Client: What does the starting design look like, and how does it sit?

Consultant: The target is a DUF7878 domain-containing protein from Thalassospira alkalitolerans: MMHINYKIQMLPIRKERYRLISDTEGWLSIEIDDVNIFFCDGVLLIEFARVLANWINNLGERQEDFVYNSMDFEDSPLIIIRKNSEYFLESAITGIEKKYEISLNEFIDSAKVFLIKIKNELIQSGIDFSKYDSFEPINF

The binder is a 91-residue minibinder: GKLLLIVKVPGEDQHLLDLKTLEFYSDDHKLVTFSPEIYDDLMSAIKKAAIENFGGIEEITPEDLGKKFKADAILEGKKRKVNLMVVESDN

The predicted pose of the binder on its target:
Amino acid sequence: MMHINYKIQMLPIRKERYRLISDTEGWLSIEIDDVNIFFCDGVLLIEFARVLANWINNLGERQEDFVYNSMDFEDSPLIIIRKNSEYFLESAITGIEKKYEISLNEFIDSAKVFLIKIKNELIQSGIDFSKYDSFEPINF
Amino acid sequence: GKLLLIVKVPGEDQHLLDLKTLEFYSDDHKLVTFSPEIYDDLMSAIKKAAIENFGGIEEITPEDLGKKFKADAILEGKKRKVNLMVVESDN
Repeated sequence: MMHINYKIQMLPIRKERYRLISDTEGWLSIEIDDVNIFFCDGVLLIEFARVLANWINNLGERQEDFVYNSMDFEDSPLIIIRKNSEYFLESAITGIEKKYEISLNEFIDSAKVFLIKIKNELIQSGIDFSKYDSFEPINF
Repeated sequence: GKLLLIVKVPGEDQHLLDLKTLEFYSDDHKLVTFSPEIYDDLMSAIKKAAIENFGGIEEITPEDLGKKFKADAILEGKKRKVNLMVVESDN
């Protein structure tokens, strides 16, 4: 079973709406069957959440790879590539296995749990998404 | 609101670029003066990336809020990725 885990280590303290994306930072990890297969520190967790949610919401239109490009990284911290009928987690960042086969449905299910969990944690921390979301509402 | 780019070279401090005045600011909105060489190299890279993604800096509008793009720059003799995002300040 896949779990997407995180820890918020920094929250926005300044008022600009974009700070929800640029200043919400922490670590992100992925476990499959209790084995940690991905870990990344210094992740912009809401940036990641928005990319992930948008990708999930658009899956019914076409089958695109998941590509997380981040303001804080030169290379993508996390990618899902489809190869034939199989799906693989990859990262250009050192410290994880280069390629790990996954179930797409298991990733989507764990991603939805992650999205609900981080949104609730931010709400409990007093974050008003409508105040900080100057682009589109976060629908996750 | 004022249109800005968040300008992030990974591993360096985050800056803001005012899209109207083309002046750089620190993350806490204080004017930053880069050396002429760094300014020219960084701005040239950003302008090239803006042409490729939007048709030019002047073509970036509030409809582009939240869009991210990248520039490739040579800063102080080193190849650097410059990560960019269109944002708005409440000024």

All structures and binding outcomes here come from computation, not measurement. The binder's strands lay I6, K8, M85 and V87 against a patch formed by target Y18, I21 and M71. Binder N83 hydrogen-bonds to the backbone of target S70, M71 and F73, and binder K68 forms a salt bridge with target E47. From the binder's loops, P10 rests on target D72, F73 and E74, D27 pairs with target R14 and R19, and H29 hydrogen-bonds to target E16 and Y18. Each design is compared with the incumbent, the best so far.

Client: I'm worried the binder substitution I74T might wreck binding. Should I be?

Consultant: No, predicted binding is about the same. Neither side chain at this strand position makes steady contact with the target. The start remains the incumbent.

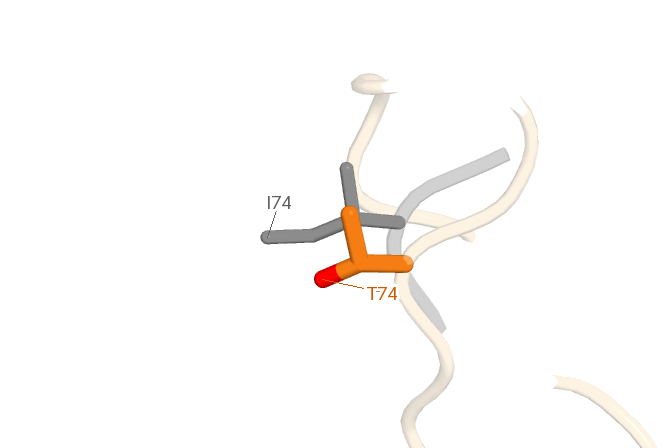
I74T, with the old side chain gray and the new one orange; target residues, blue in these close-ups, are too distant to draw here. In every panel, a dashed line is a polar contact in that particular model; the text goes by what most predictions agree on, which may be fewer bonds.

Client: Is it correct that K8V with E88Q outperforms the incumbent?

Consultant: No, it is predicted to underperform. Valine still packs on target M71, as lysine did, and position 88 still only grazes target Y18. The contacts don't explain the decline or single out either substitution.

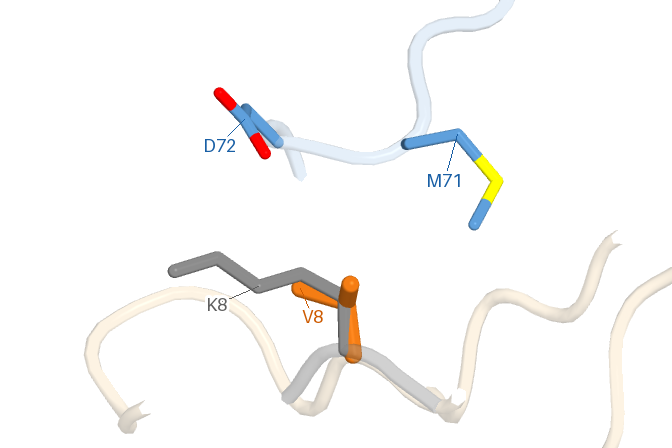
K8V beside target M71 and D72.

Client: Would you keep V87L or drop it?

Consultant: Drop it; predicted binding suffers badly. Both residues pack on target Y18, but the longer leucine may fit less well. Elsewhere, binder D90 gains a salt bridge with target R17, while binder K70 leaves target N69.

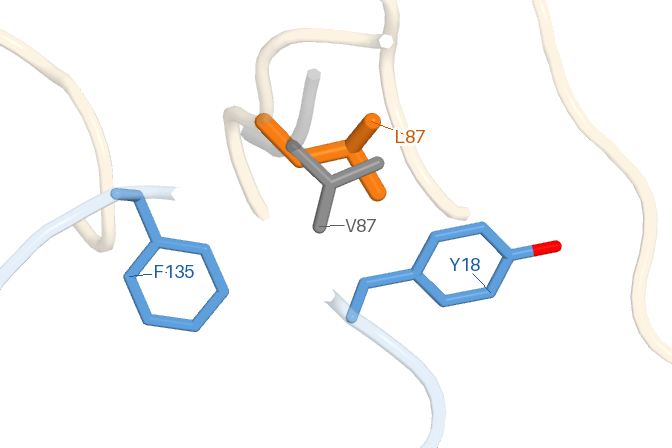
V87L with target Y18 and F135.

Client: Does G66Y tighten or loosen the modelled complex?

Consultant: It tightens it. Glycine only brushed target F135, whereas tyrosine reaches from the strand to pack on target Y18, I21, R50 and S134. The ring probably fills vacant space beside the hydrophobic patch. This design becomes the incumbent.

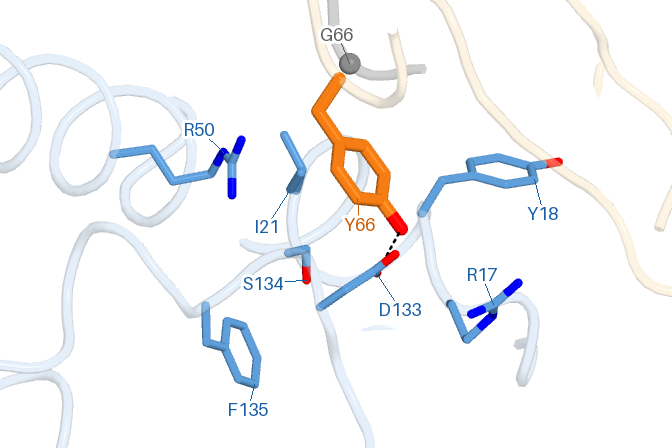
G66Y among target Y18, I21, R50 and S134.

Client: Does Q14F with L16K bind less well than that?

Consultant: Yes, far less well in the prediction. Both original residues hardly met the target. Phenylalanine merely skims target Y18, R19 and S22, while lysine brings positive charge near target R19, a plausible source of repulsion. Binder H29 also loses its hydrogen bond to target Y18, though binder D27 gains a salt bridge with target R14. The substitutions' effects can't be separated.

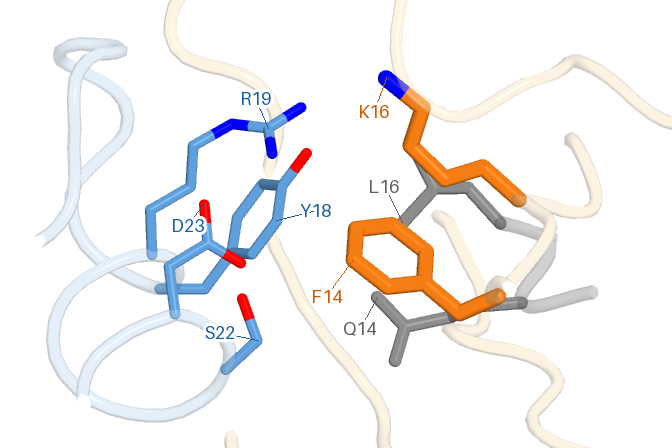
Q14F and L16K near target Y18, R19 and S22.

Client: Should I worry that D28K might wreck binding?

Consultant: Binding is predicted to worsen. Either loop residue makes only glancing contact with target R14, but turning a negative charge positive near an arginine may be unfavorable.

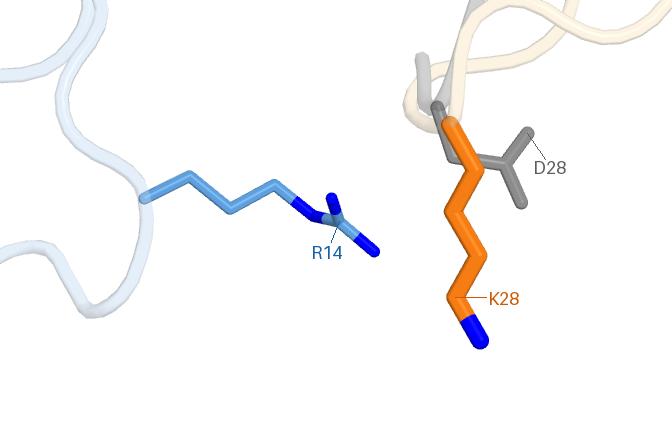
D28K near target R14.

Client: Is it correct that S89F beats the incumbent?

Consultant: No, predicted performance is on par. Serine had no stable contact, and phenylalanine packs on target E16. A charged side chain probably offers the ring little hydrophobic reward. The incumbent stays.

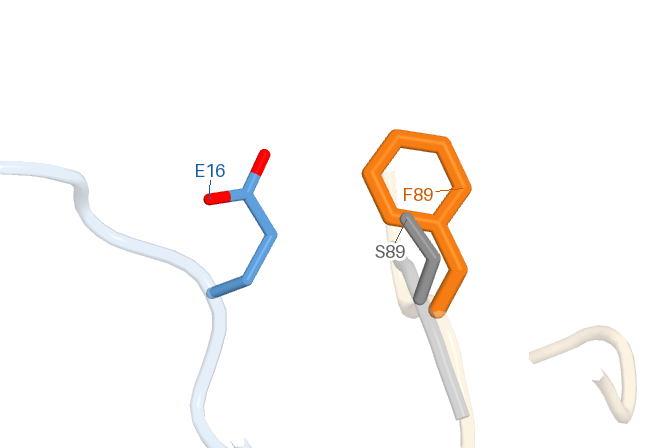
S89F beside target E16.

Client: Keep or drop I6A?

Consultant: Drop it; predicted binding suffers. Isoleucine packed on target Y18 and M71, while alanine scarcely reaches M71, probably leaving a gap. Binder H29 and S89 gain contacts with target E16, but H29 loses its hydrogen bond to target Y18.

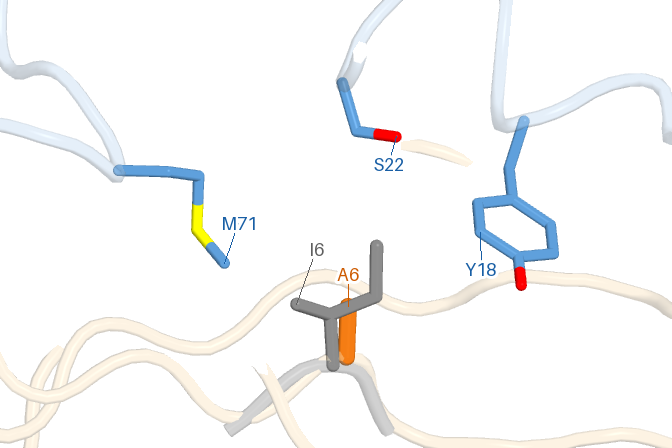
I6A with target Y18 and M71.

Client: Does P10G with N83D tighten or loosen the complex?

Consultant: It loosens the modelled complex. Glycine gives up proline's packing on target F73 and E74. Aspartate still packs on target M71 but loses asparagine's backbone hydrogen bonds, plausibly because it lacks an amide donor. Either loss could matter, and a new salt bridge from binder K8 to target D72 doesn't compensate.

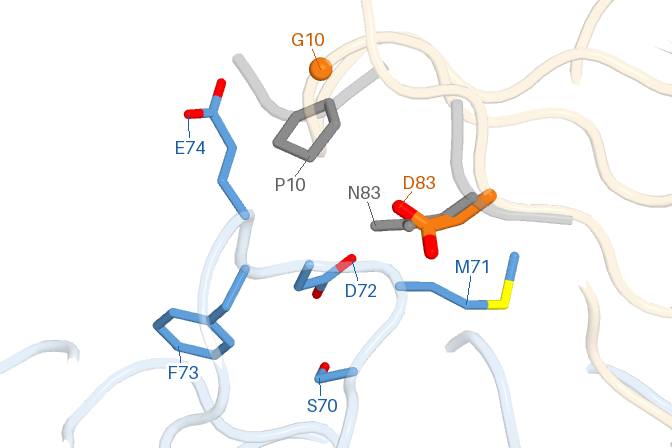
N83D and P10G along target S70 to E74.

Client: Does S89K bind less well than the incumbent?

Consultant: No, about as well by prediction. Like serine, lysine finds no lasting partner, even with target E16 nearby. The incumbent is unchanged.

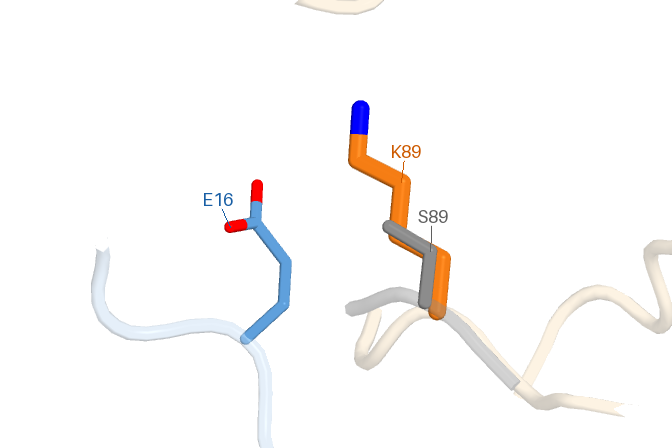
S89K near target E16.

Client: I'm worried about Y66V. Should I be?

Consultant: Yes, binding is expected to worsen. Valine keeps contact with target I21 and R50 but loses Y18 and S134. As with glycine, this suggests that the site rewards a side chain with tyrosine's reach.

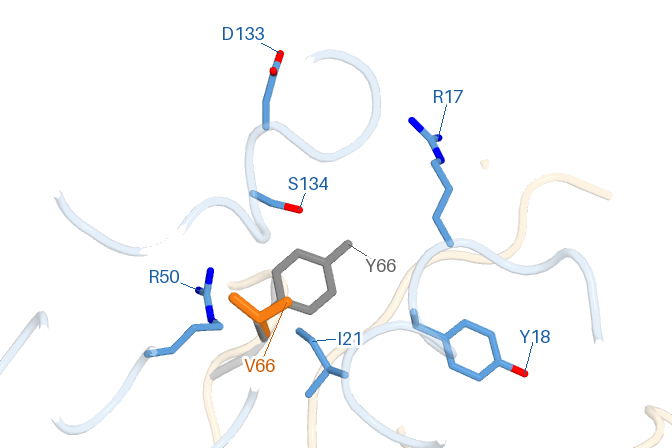
Y66V among target Y18, I21, R50 and S134.

Client: Would it be correct to say Q14N with D28Y outperforms the incumbent?

Consultant: No, it is predicted to do far worse. The original loop residues only grazed target S22 and R14. The variant has no reliable placement on the target, so its contacts can't tell us why.

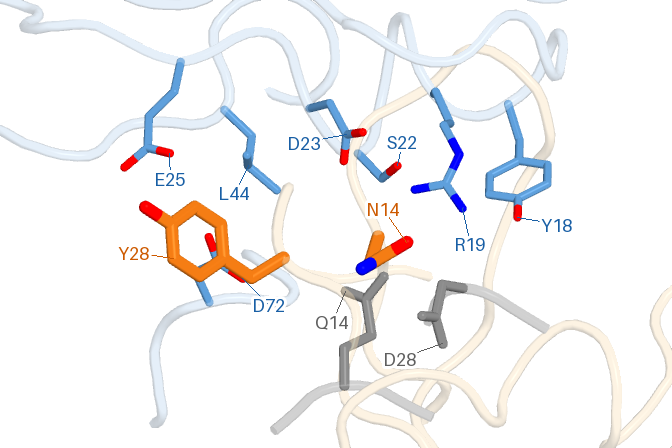
D28Y and Q14N, laid onto the earlier design's pose, with target Y18, R19, S22 and D23.

Client: Would you keep L65V?

Consultant: It could go either way; predicted binding doesn't shift. Neither loop residue holds a contact with the target, so the incumbent keeps its leucine.

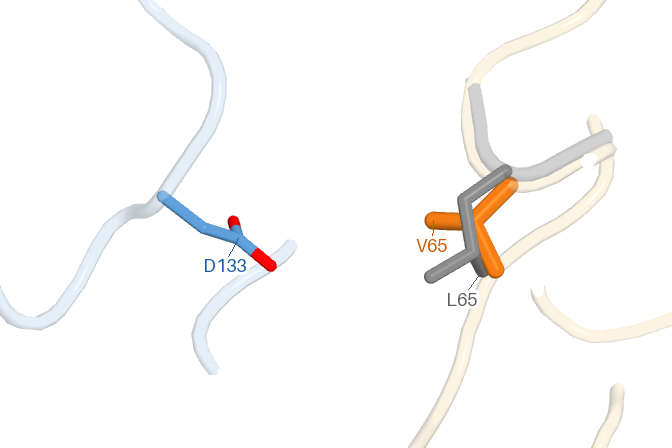
L65V near target D133.

Client: Does L84E tighten or loosen the modelled complex?

Consultant: It loosens it greatly, and the binder sits differently. Leucine hardly touched target M71, and glutamate makes no steady contact. Since strand side chains alternate direction, position 84 probably faces away from the interface served by binder N83 and M85. A charge there may disturb the binder's own core.

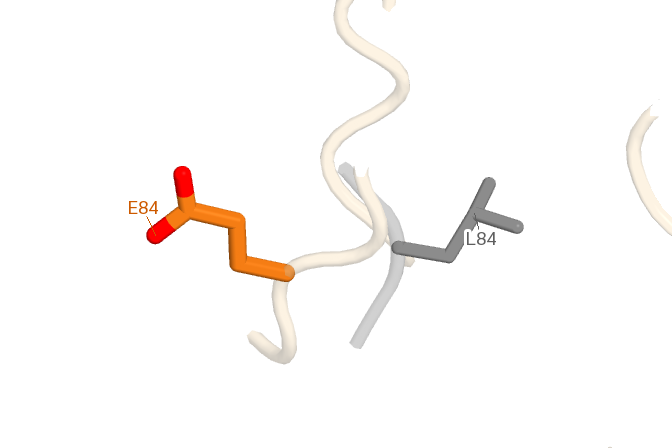
L84E, with the old binder laid onto the new pose and no target residue close enough to draw.

Client: Does K70Q with E88Q bind less well than the incumbent?

Consultant: No, it is predicted to bind better. Position 70 trades packing on target N69 for a hydrogen bond to the backbone of target E74, a job that suits an amide. Position 88 remains peripheral, brushing target Y18. The new bond is a plausible cause, but neither substitution appears alone. Both join Y66 in the new incumbent.

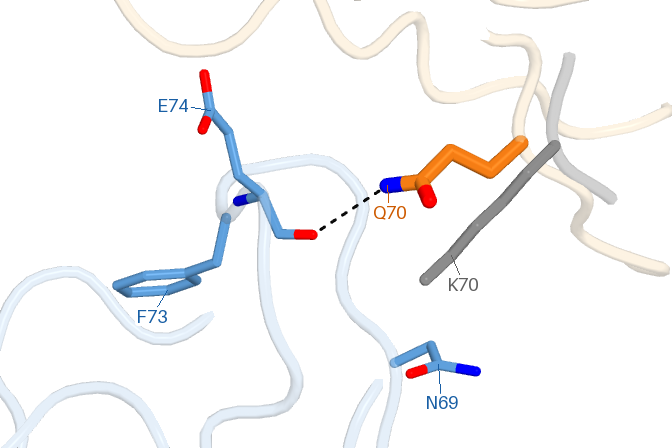
K70Q with target N69, F73 and E74.

Client: Should I worry about Q14L with K68L?

Consultant: Yes, predicted binding worsens. Position 14 has no steady contact before or after. Leucine 68 packs on target N69, S70 and M71 but loses lysine's salt bridge to target E47 and hydrogen bond to the N69 backbone. Binder K8 also leaves target M71, and binder Y66 leaves target R50. I suspect the lost lysine, though the pairing prevents certainty.

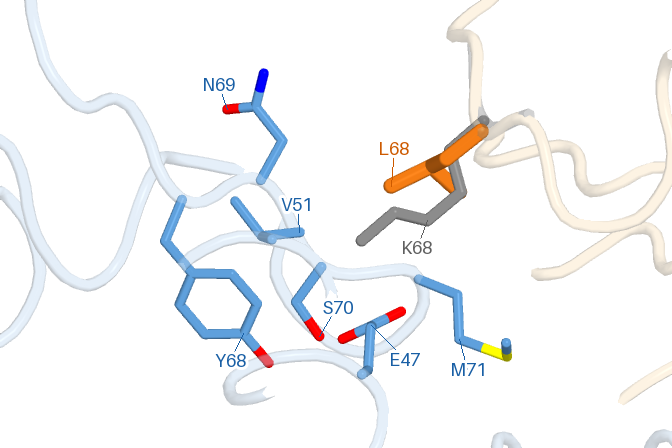
K68L with target E47, N69, S70 and M71.

Client: Is it correct that K68N with N83V outperforms the incumbent?

Consultant: No, its predicted binding is far worse. Asparagine 68 keeps the hydrogen bond to target N69 but loses the E47 salt bridge. Valine 83 packs on target M71, yet its side chain cannot hydrogen-bond to the backbone. Binder P10 also loses target D72 and F73. New contacts from binder K8 to target D72 and binder M85 to target E47 apparently can't offset these combined losses.

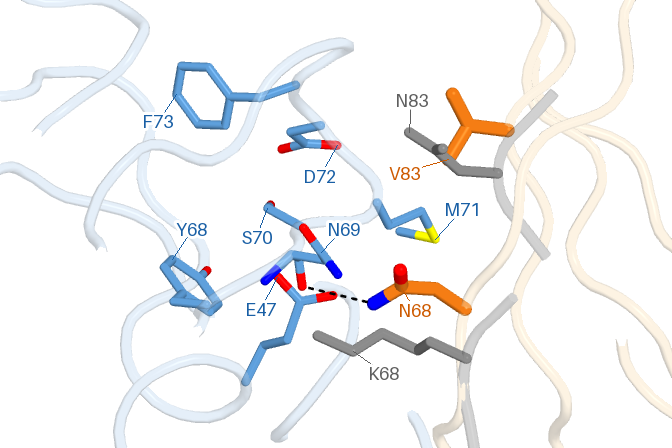
K68N and N83V with target E47 and the Y68 to F73 loop.

Client: Would you keep or drop K68H with Q70H?

Consultant: Drop it; predicted binding suffers. Histidine 68 packs on the target loop and keeps the N69 hydrogen bond but, being shorter and mostly neutral, forms no salt bridge with target E47. Histidine 70 loses the bond to target E74's backbone, although binder K81 gains one. Either substitution could be responsible.

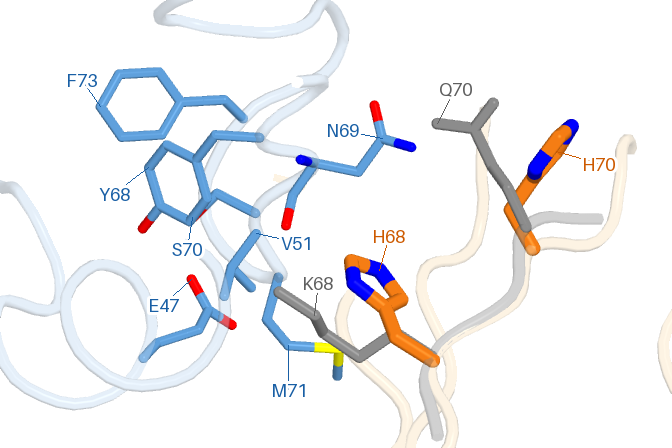
K68H and Q70H with target E47, N69, S70 and M71.

Client: Which design is best overall?

Consultant: The one carrying G66Y, K70Q and E88Q: GKLLLIVKVPGEDQHLLDLKTLEFYSDDHKLVTFSPEIYDDLMSAIKKAAIENFGGIEEITPEDLYKKFQADAILEGKKRKVNLMVVQSDN

It is predicted to bind far better than the start, with a confidently modelled interface in which binder Y66 also hydrogen-bonds to target D133.

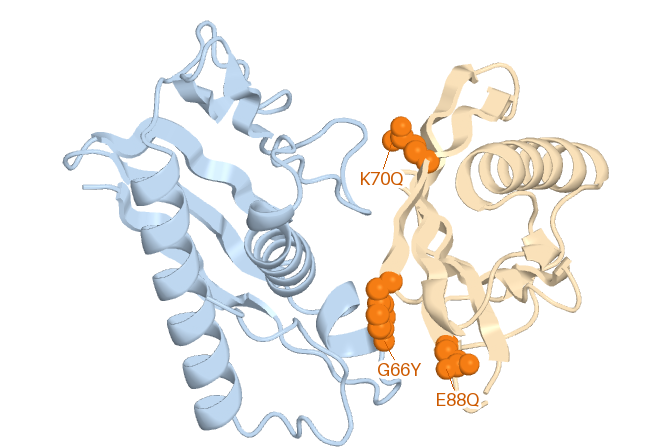
The final complex, with the target pale blue, the binder pale orange and side chains differing from the start as orange spheres.

Client: So what does this target want from a binder?

Consultant: The predictions favor well-fitted hydrophobic cover over target Y18, I21 and M71: isoleucine at binder position 6, valine rather than leucine at 87, and tyrosine at 66, alongside the unvaried M85.

Around that patch, they favor lysine at 68 for target E47, asparagine at 83 and glutamine at 70 for the target loop's backbone, and proline at 10 against that loop. These preferences are less certain, since each comes from paired substitutions.

They disfavor shrinking 6 or 66, putting a negative charge at 84, and, more tentatively, adding positive charge near target R14 and R19. Binder positions 65, 74 and 89 tolerate the substitutions tried, with no predicted gain.